# Substitutions in a minibinder against small nuclear ribonucleoprotein E

The target is eukaryotic small nuclear ribonucleoprotein E, one of the ring-forming Sm proteins of the spliceosome.

Target sequence: MSGKKQQKVVIPPINLIFQYLQKQCKVYIWLYEQIDFRIEGKIRGFDEFMNVVVDEAYEISSKDGTRSEIGRILLKGDNITLISSLES

Starting sequence of the 92-residue minibinder: PSLKEEYLRRAKEIKKKAIEIAEKLKDPEIVKLLSEAFDYAIEKAESPEDARALAGLVKALIKINVKDEEIKRKLLELLEIFRKEVEEALSQ

The site on the target spans helical residues I14, N15, F18, L21 and Q22, strand residues R44, G45, F46, D47 and V53, and loop residues E48 and R72. The binder faces it with helices 2 and 3.

Every structure and binding outcome here is computed, not measured. Each step modifies the running best, initially the starting design, and is compared with it.

## Step 1: P28→S

Binder P28, in helix 2, has no stable contact with the target. Claim: serine here makes a better predicted binder than the running best. Agree or disagree?

Result: Disagree; the predictions are about equal. Serine makes no lasting contact either, which probably explains the tie, and P28 stays.

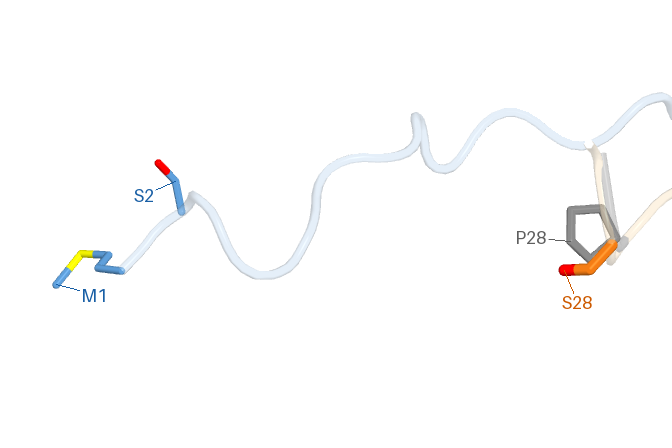
P28→S, with the old side chain gray, the new one orange, and target M1 and S2 blue. The close-ups each come from a single predicted structure, whose polar contacts are dashed; some don't hold up in repeat predictions, and the text doesn't count them.

## Step 2: L33→N and Y40→A

In binder helix 2, L33 rests on target F18, while Y40 covers target F18, L21 and Q22. Should we worry that these substitutions will wreck binding?

Result: Yes, binding is predicted to worsen greatly. The binder cannot be placed reliably. Lost nonpolar surface around target F18 is a likely cause, though neither substitution can be blamed alone.

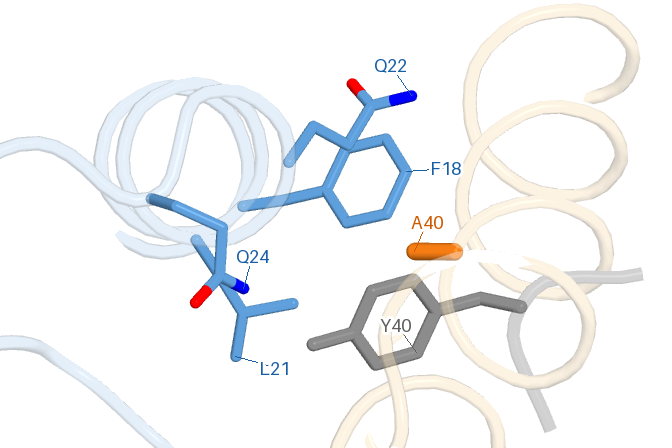
Y40→A beside target F18, L21, Q22 and Q24.

## Step 3: P28→V and L61→F

Binder P28 lacks a regular partner, while L61, in helix 3, lies against target F18 and F46. What is the call on this pair: keep, cut, or indifferent?

Result: Cut; predicted binding falls sharply, and no dependable arrangement emerges. Phenylalanine may crowd the target's aromatic rings, but its effect is not separated from valine's.

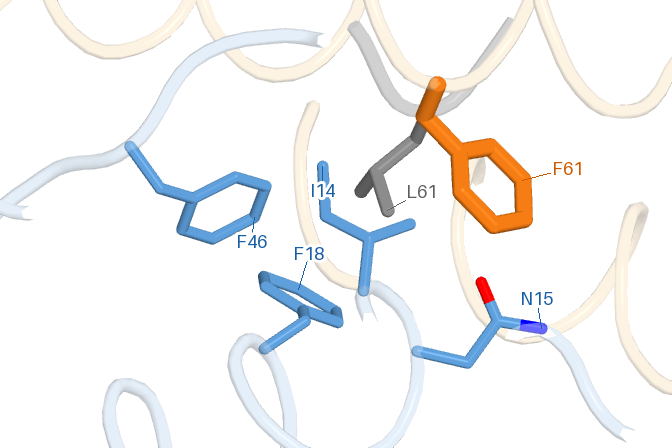
L61→F laid onto the earlier design's pose, with target I14, N15, F18 and F46.

## Step 4: A53→L

Binder A53, in helix 3, makes no consistent target contact. Is leucine expected to enhance or reduce affinity?

Result: It is expected to enhance it. L53 reaches target R44, G45 and V53, and binder L61 gains contact with target N15. The longer nonpolar side chain probably covers strand surface that alanine cannot reach. This variant becomes the running best.

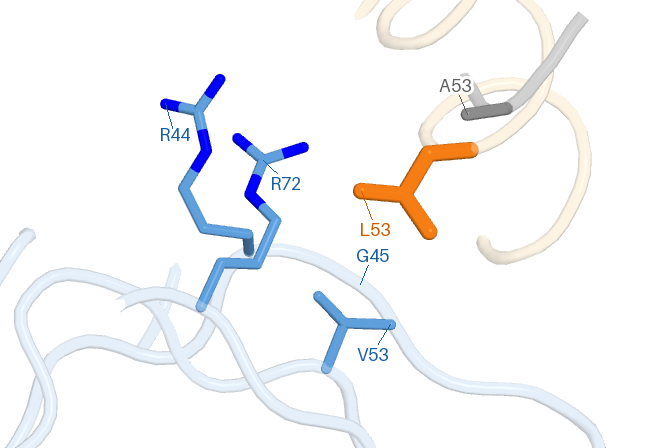
A53→L among target R44, G45, V53 and R72.

## Step 5: L61→M

Binder L61 now touches target I14, N15, F18 and F46. Claim: methionine improves on the running best. Agree or disagree?

Result: Disagree; it is predicted to bind far worse. M61 touches the same residues, and binder L57 even gains a backbone hydrogen bond with target F46. The contacts do not explain the loss, though leucine's branched shape may matter.

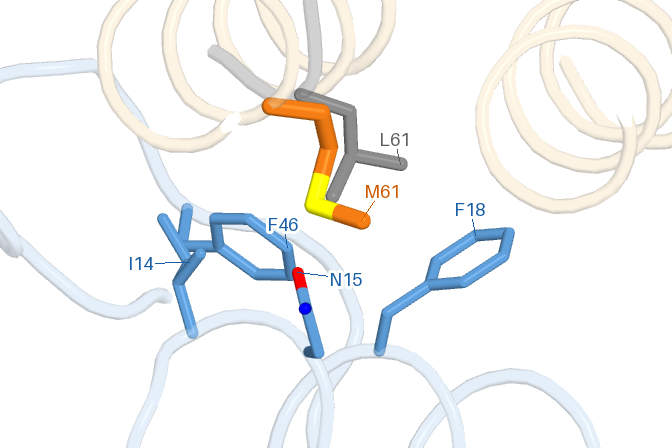
L61→M near target I14, N15, F18 and F46.

## Step 6: Y40→F

Binder Y40 lies against target L21 and Q22. Is there reason to fear for binding if its hydroxyl is removed?

Result: Yes, modelled binding is much weaker. F40 retains both contacts and adds target F18, so lost packing is not the evident cause. The hydroxyl's polarity or ability to form hydrogen bonds may be important.

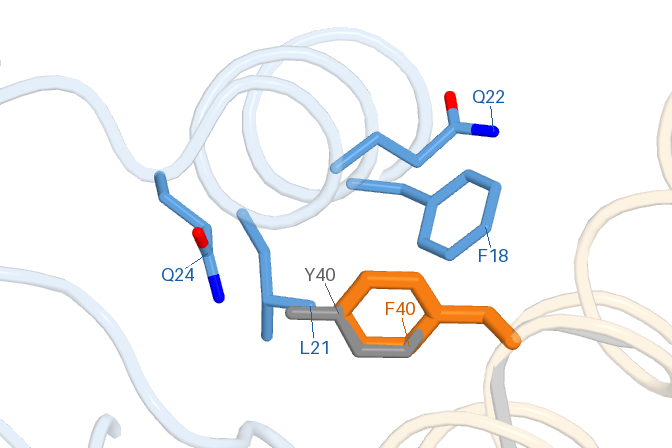
Y40→F with target F18, L21, Q22 and Q24.

## Step 7: L57→T

Binder L57, in helix 3, sits against target F18, L21 and F46. Is threonine one to keep, cut, or treat with indifference?

Result: Keep; predicted binding improves. T57 still touches target F18 and F46 and hydrogen-bonds to the F46 backbone. Binder L54 picks up target L21, while binder L53 loses target G45. Threonine probably suits this spot by offering both a methyl for packing and a hydroxyl for the strand backbone. T57 joins L53 in the running best.

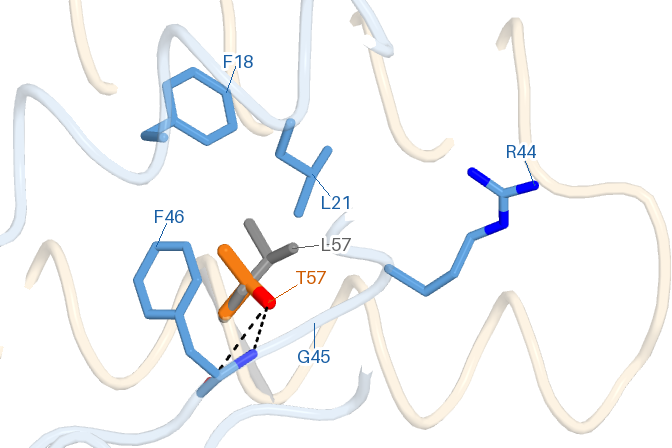
L57→T beside target F18, L21, R44, G45 and F46.

## Step 8: L53→K

Binder L53 now leans on target V53. Should lysine be expected to raise or lower affinity?

Result: It is expected to lower it greatly, and the binder's placement becomes uncertain. A charged side chain is probably a poor partner for valine, and target R44 and R72 may also repel it.

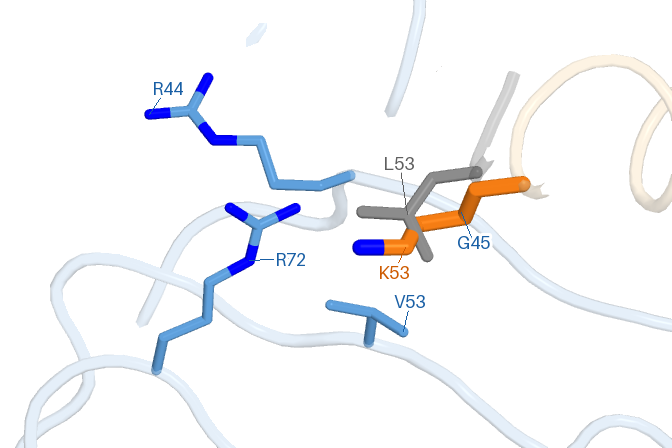
L53→K near target R44, G45, V53 and R72.

## Step 9: L61→R

Binder L61 nestles against target F18 and F46. Claim: the arginine variant outdoes the running best. Agree or disagree?

Result: Disagree; computed binding is far worse, with no trustworthy docking. Burying a long, charged side chain in this nonpolar patch is likely costly.

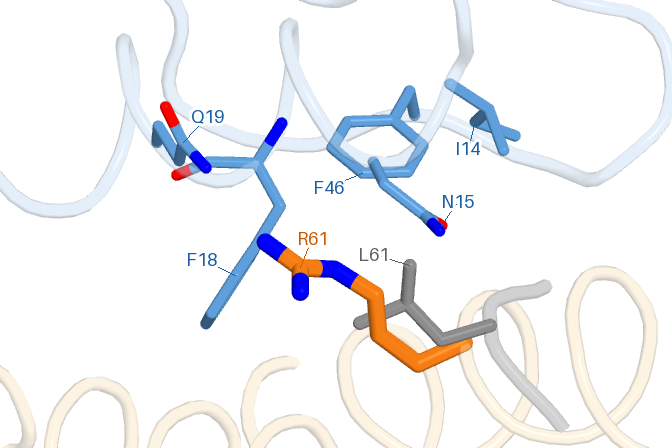
L61→R laid onto the earlier design's pose, with target I14, N15, F18, Q19 and F46.

## Step 10: S47→N

Binder S47 sits in a loop without persistent target contact. Need we worry about asparagine here?

Result: No, it seems to leave predicted binding alone. N47 also finds no regular partner, presumably because the loop lies outside the interface. The running best retains S47.

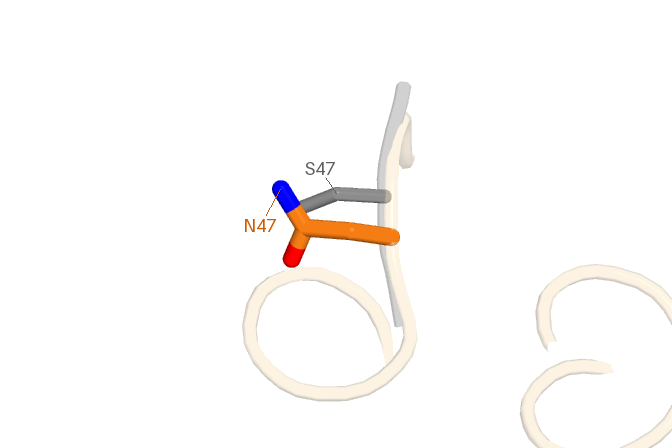
S47→N, with no target residue close enough to draw.

## Step 11: L53→D

Binder L53 contacts target V53. What is the verdict on aspartate: keep, cut, or indifferent?

Result: Cut; predicted binding drops steeply. D53 forms a salt bridge with target R72, but this apparently cannot replace leucine's packing. Since both charges fare badly, the position seems to need nonpolar bulk.

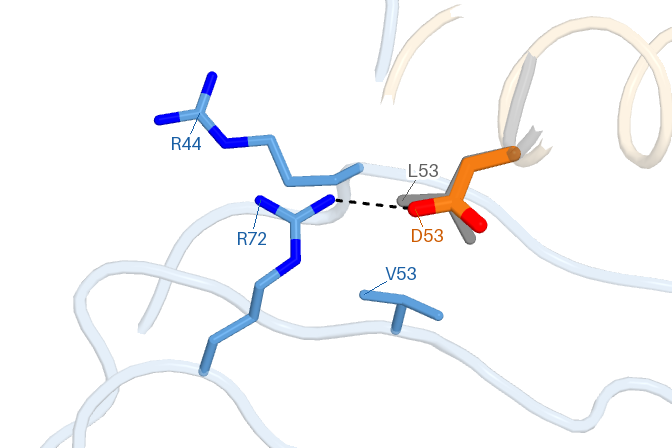
L53→D with target R44, V53 and R72, the old binder laid onto the new pose.

## Step 12: L61→Q

Binder L61 meets target F18 and F46. Is glutamine expected to be affinity-enhancing or affinity-reducing?

Result: Strongly reducing, by prediction, and the complex has no well-defined arrangement. A polar amide probably matches these aromatic rings poorly. Taken with methionine's result, this suggests that both shape and hydrophobicity count.

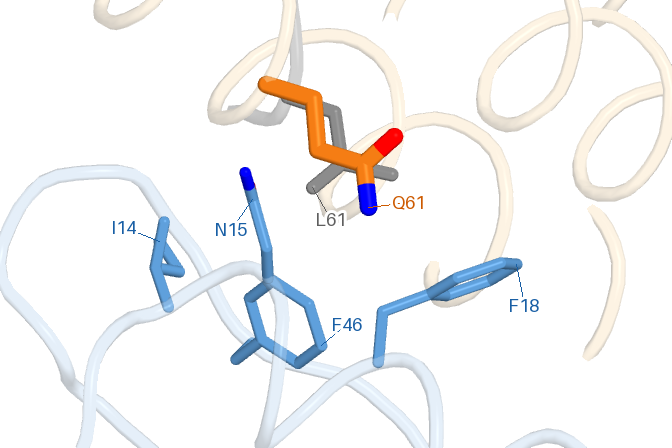
L61→Q laid onto the earlier design's pose, with target I14, N15, F18 and F46.

## Step 13: Y40→M and L53→E

Binder Y40 touches target L21 and Q22 and hydrogen-bonds to the L21 backbone; binder L53 touches target V53. Claim: this pair of substitutions beats the running best. Agree or disagree?

Result: Disagree; it is predicted to bind much worse. The binder shifts, with M40 against target F18 and L21, and E53 in a salt bridge with target R72. Binder E36, L54 and T57 lose their respective contacts with target Q22, L21 and F18. Losing the hydroxyl and introducing a charge may both contribute.

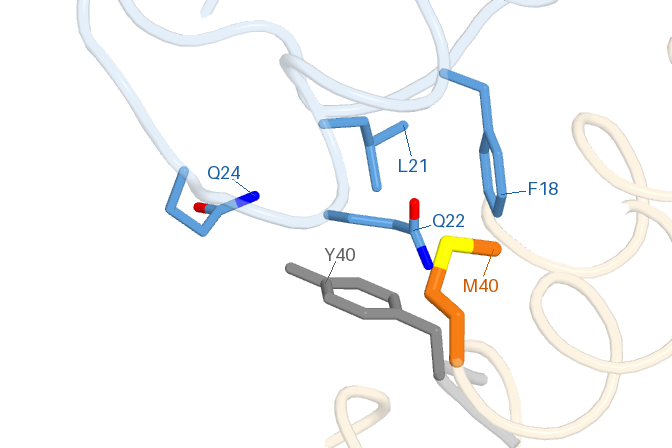
Y40→M beside target F18, L21, Q22 and Q24.

## Step 14: L54→F and I64→N

In binder helix 3, L54 touches target L21 and I64 touches target E48. Should we worry that replacing both will spoil binding?

Result: No, the pair is predicted to enhance it and enters the running best. F54 lies against target R44, and N64 against target I14. Binder Y40 leaves target Q22 and gains a hydrogen bond to the target's R44 backbone, while binder L53 regains target R44 and G45. An aromatic ring beside arginine is often favorable, but neither substitution can take the credit alone.

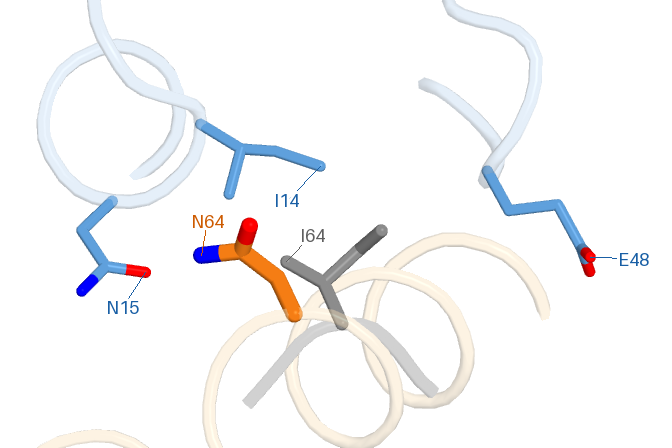
I64→N near target I14, N15 and E48.

## Step 15: E36→S

Binder E36, in helix 2, hydrogen-bonds to target Q22. How would you call serine: keep, cut, or indifferent?

Result: Indifferent; predicted binding is flat. S36 only grazes target F18 and Q22, suggesting that the hydrogen bond adds little. E36 remains.

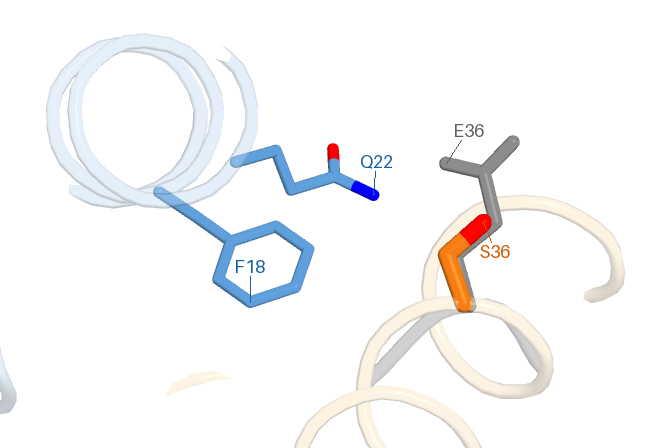
E36→S with target F18 and Q22.

## Step 16: L33→V and L61→F

Binder L33 contacts target N15 and F18, and binder L61 also meets that F18. Is the pair expected to strengthen or weaken affinity?

Result: It is expected to weaken it severely, leaving no credible placement. Shortening one side chain and enlarging another may spoil the fit around target F18. As in step 3, phenylalanine's own effect is not isolated.

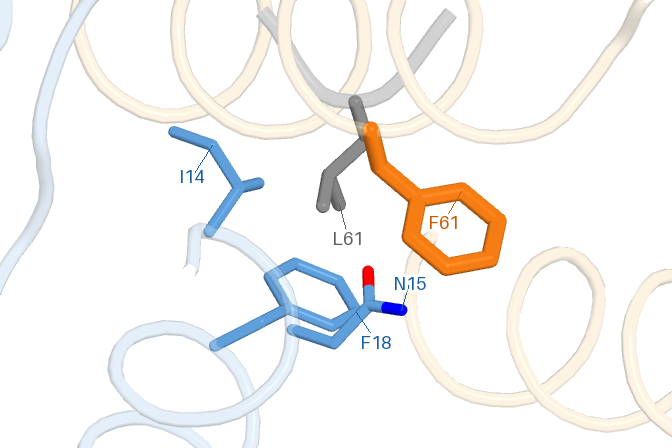
L61→F beside target I14, N15 and F18.

## Step 17: A60→P

Binder A60, in helix 3, sits against target F46, D47 and E48. Claim: the proline variant surpasses the running best. Agree or disagree?

Result: Disagree; modelled binding is worse. P60 preserves those contacts and adds target I14, but binder T57 loses target F18. Proline lacks a backbone amide hydrogen and may distort the helix.

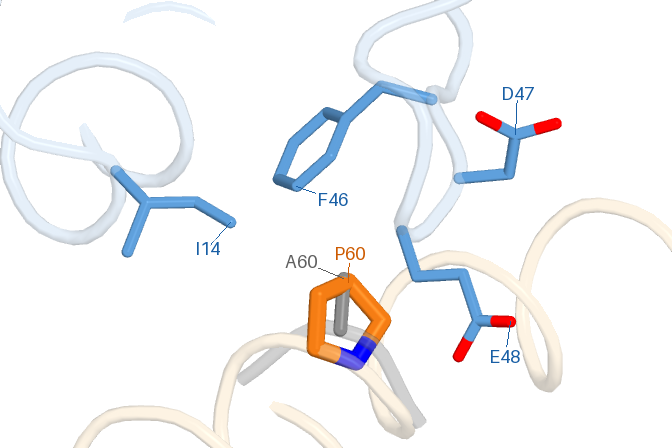
A60→P among target I14, F46, D47 and E48.

## Step 18: K59→G and N64→Y

Binder K59 forms a salt bridge with target E48, and binder N64 touches target I14. Are these substitutions cause for concern?

Result: No, predicted binding appears about the same. G59 has no stable contact, while Y64 touches target I14 and N15. Both positions may be tolerant, or a loss and a gain may cancel. The running best is unchanged.

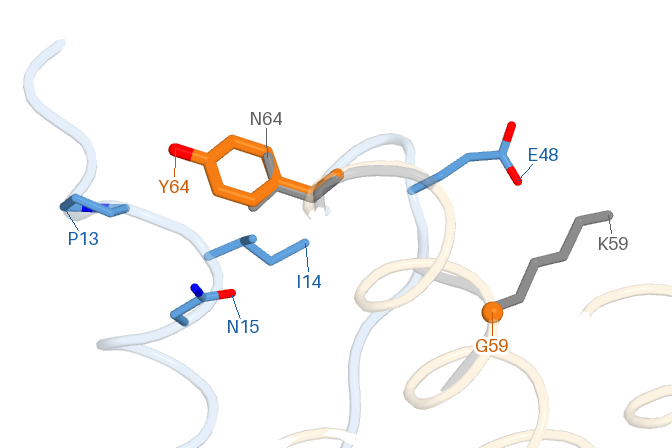
N64→Y and K59→G with target P13, I14, N15 and E48.

## Step 19: E36→P

Binder E36 has its hydrogen bond to target Q22. What is the call on proline: keep, cut, or indifferent?

Result: Indifferent; computed binding holds level, and E36 stays. P36 merely brushes target F18 and Q22. As with serine, the hydrogen bond seems dispensable, though the contacts do not explain why this helix tolerates proline.

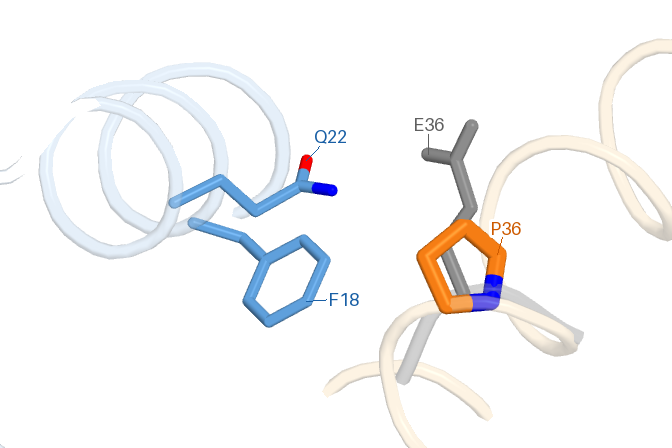
E36→P near target F18 and Q22.

## The design with A53→L, L54→F, L57→T and I64→N

The overall best is the variant from step 14. It is predicted to bind far better than the start, and its interface is modelled with confidence.

Final sequence: PSLKEEYLRRAKEIKKKAIEIAEKLKDPEIVKLLSEAFDYAIEKAESPEDARLFAGTVKALIKNNVKDEEIKRKLLELLEIFRKEVEEALSQ

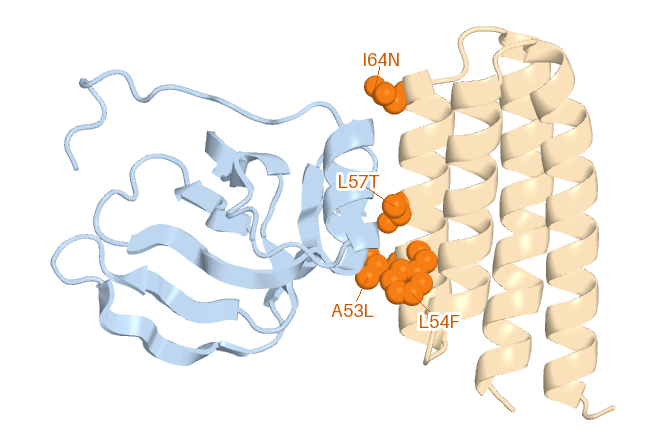
The whole final complex, with the target pale blue, the binder pale orange, and side chains that differ from the start as orange spheres.

## What this target wants from a binder

The predictions favor nonpolar cover for target F18, supplied by binder L33, A37 and L61. Leucine is strongly preferred at 61, even over methionine. Along the target's strands, they favor leucine at binder position 53, against target R44, G45 and V53, and threonine at 57, which combines packing with a hydrogen bond to the target's F46 backbone. Tyrosine is favored at binder position 40, plausibly because it too can both pack and bond to backbone, and alanine is preferred to proline at 60. Binder F54 and N64 are supported only as a pair.

Around this core, binder D50 pairs with target R44, binder K59 and K63 with target E48, and binder N65 with target N15, though no step isolates their value. Binder positions 28, 36 and 47 tolerate the single substitutions tried. The predictions argue against either charge at 53, replacing leucine at 61, removing the hydroxyl at 40, and proline at 60.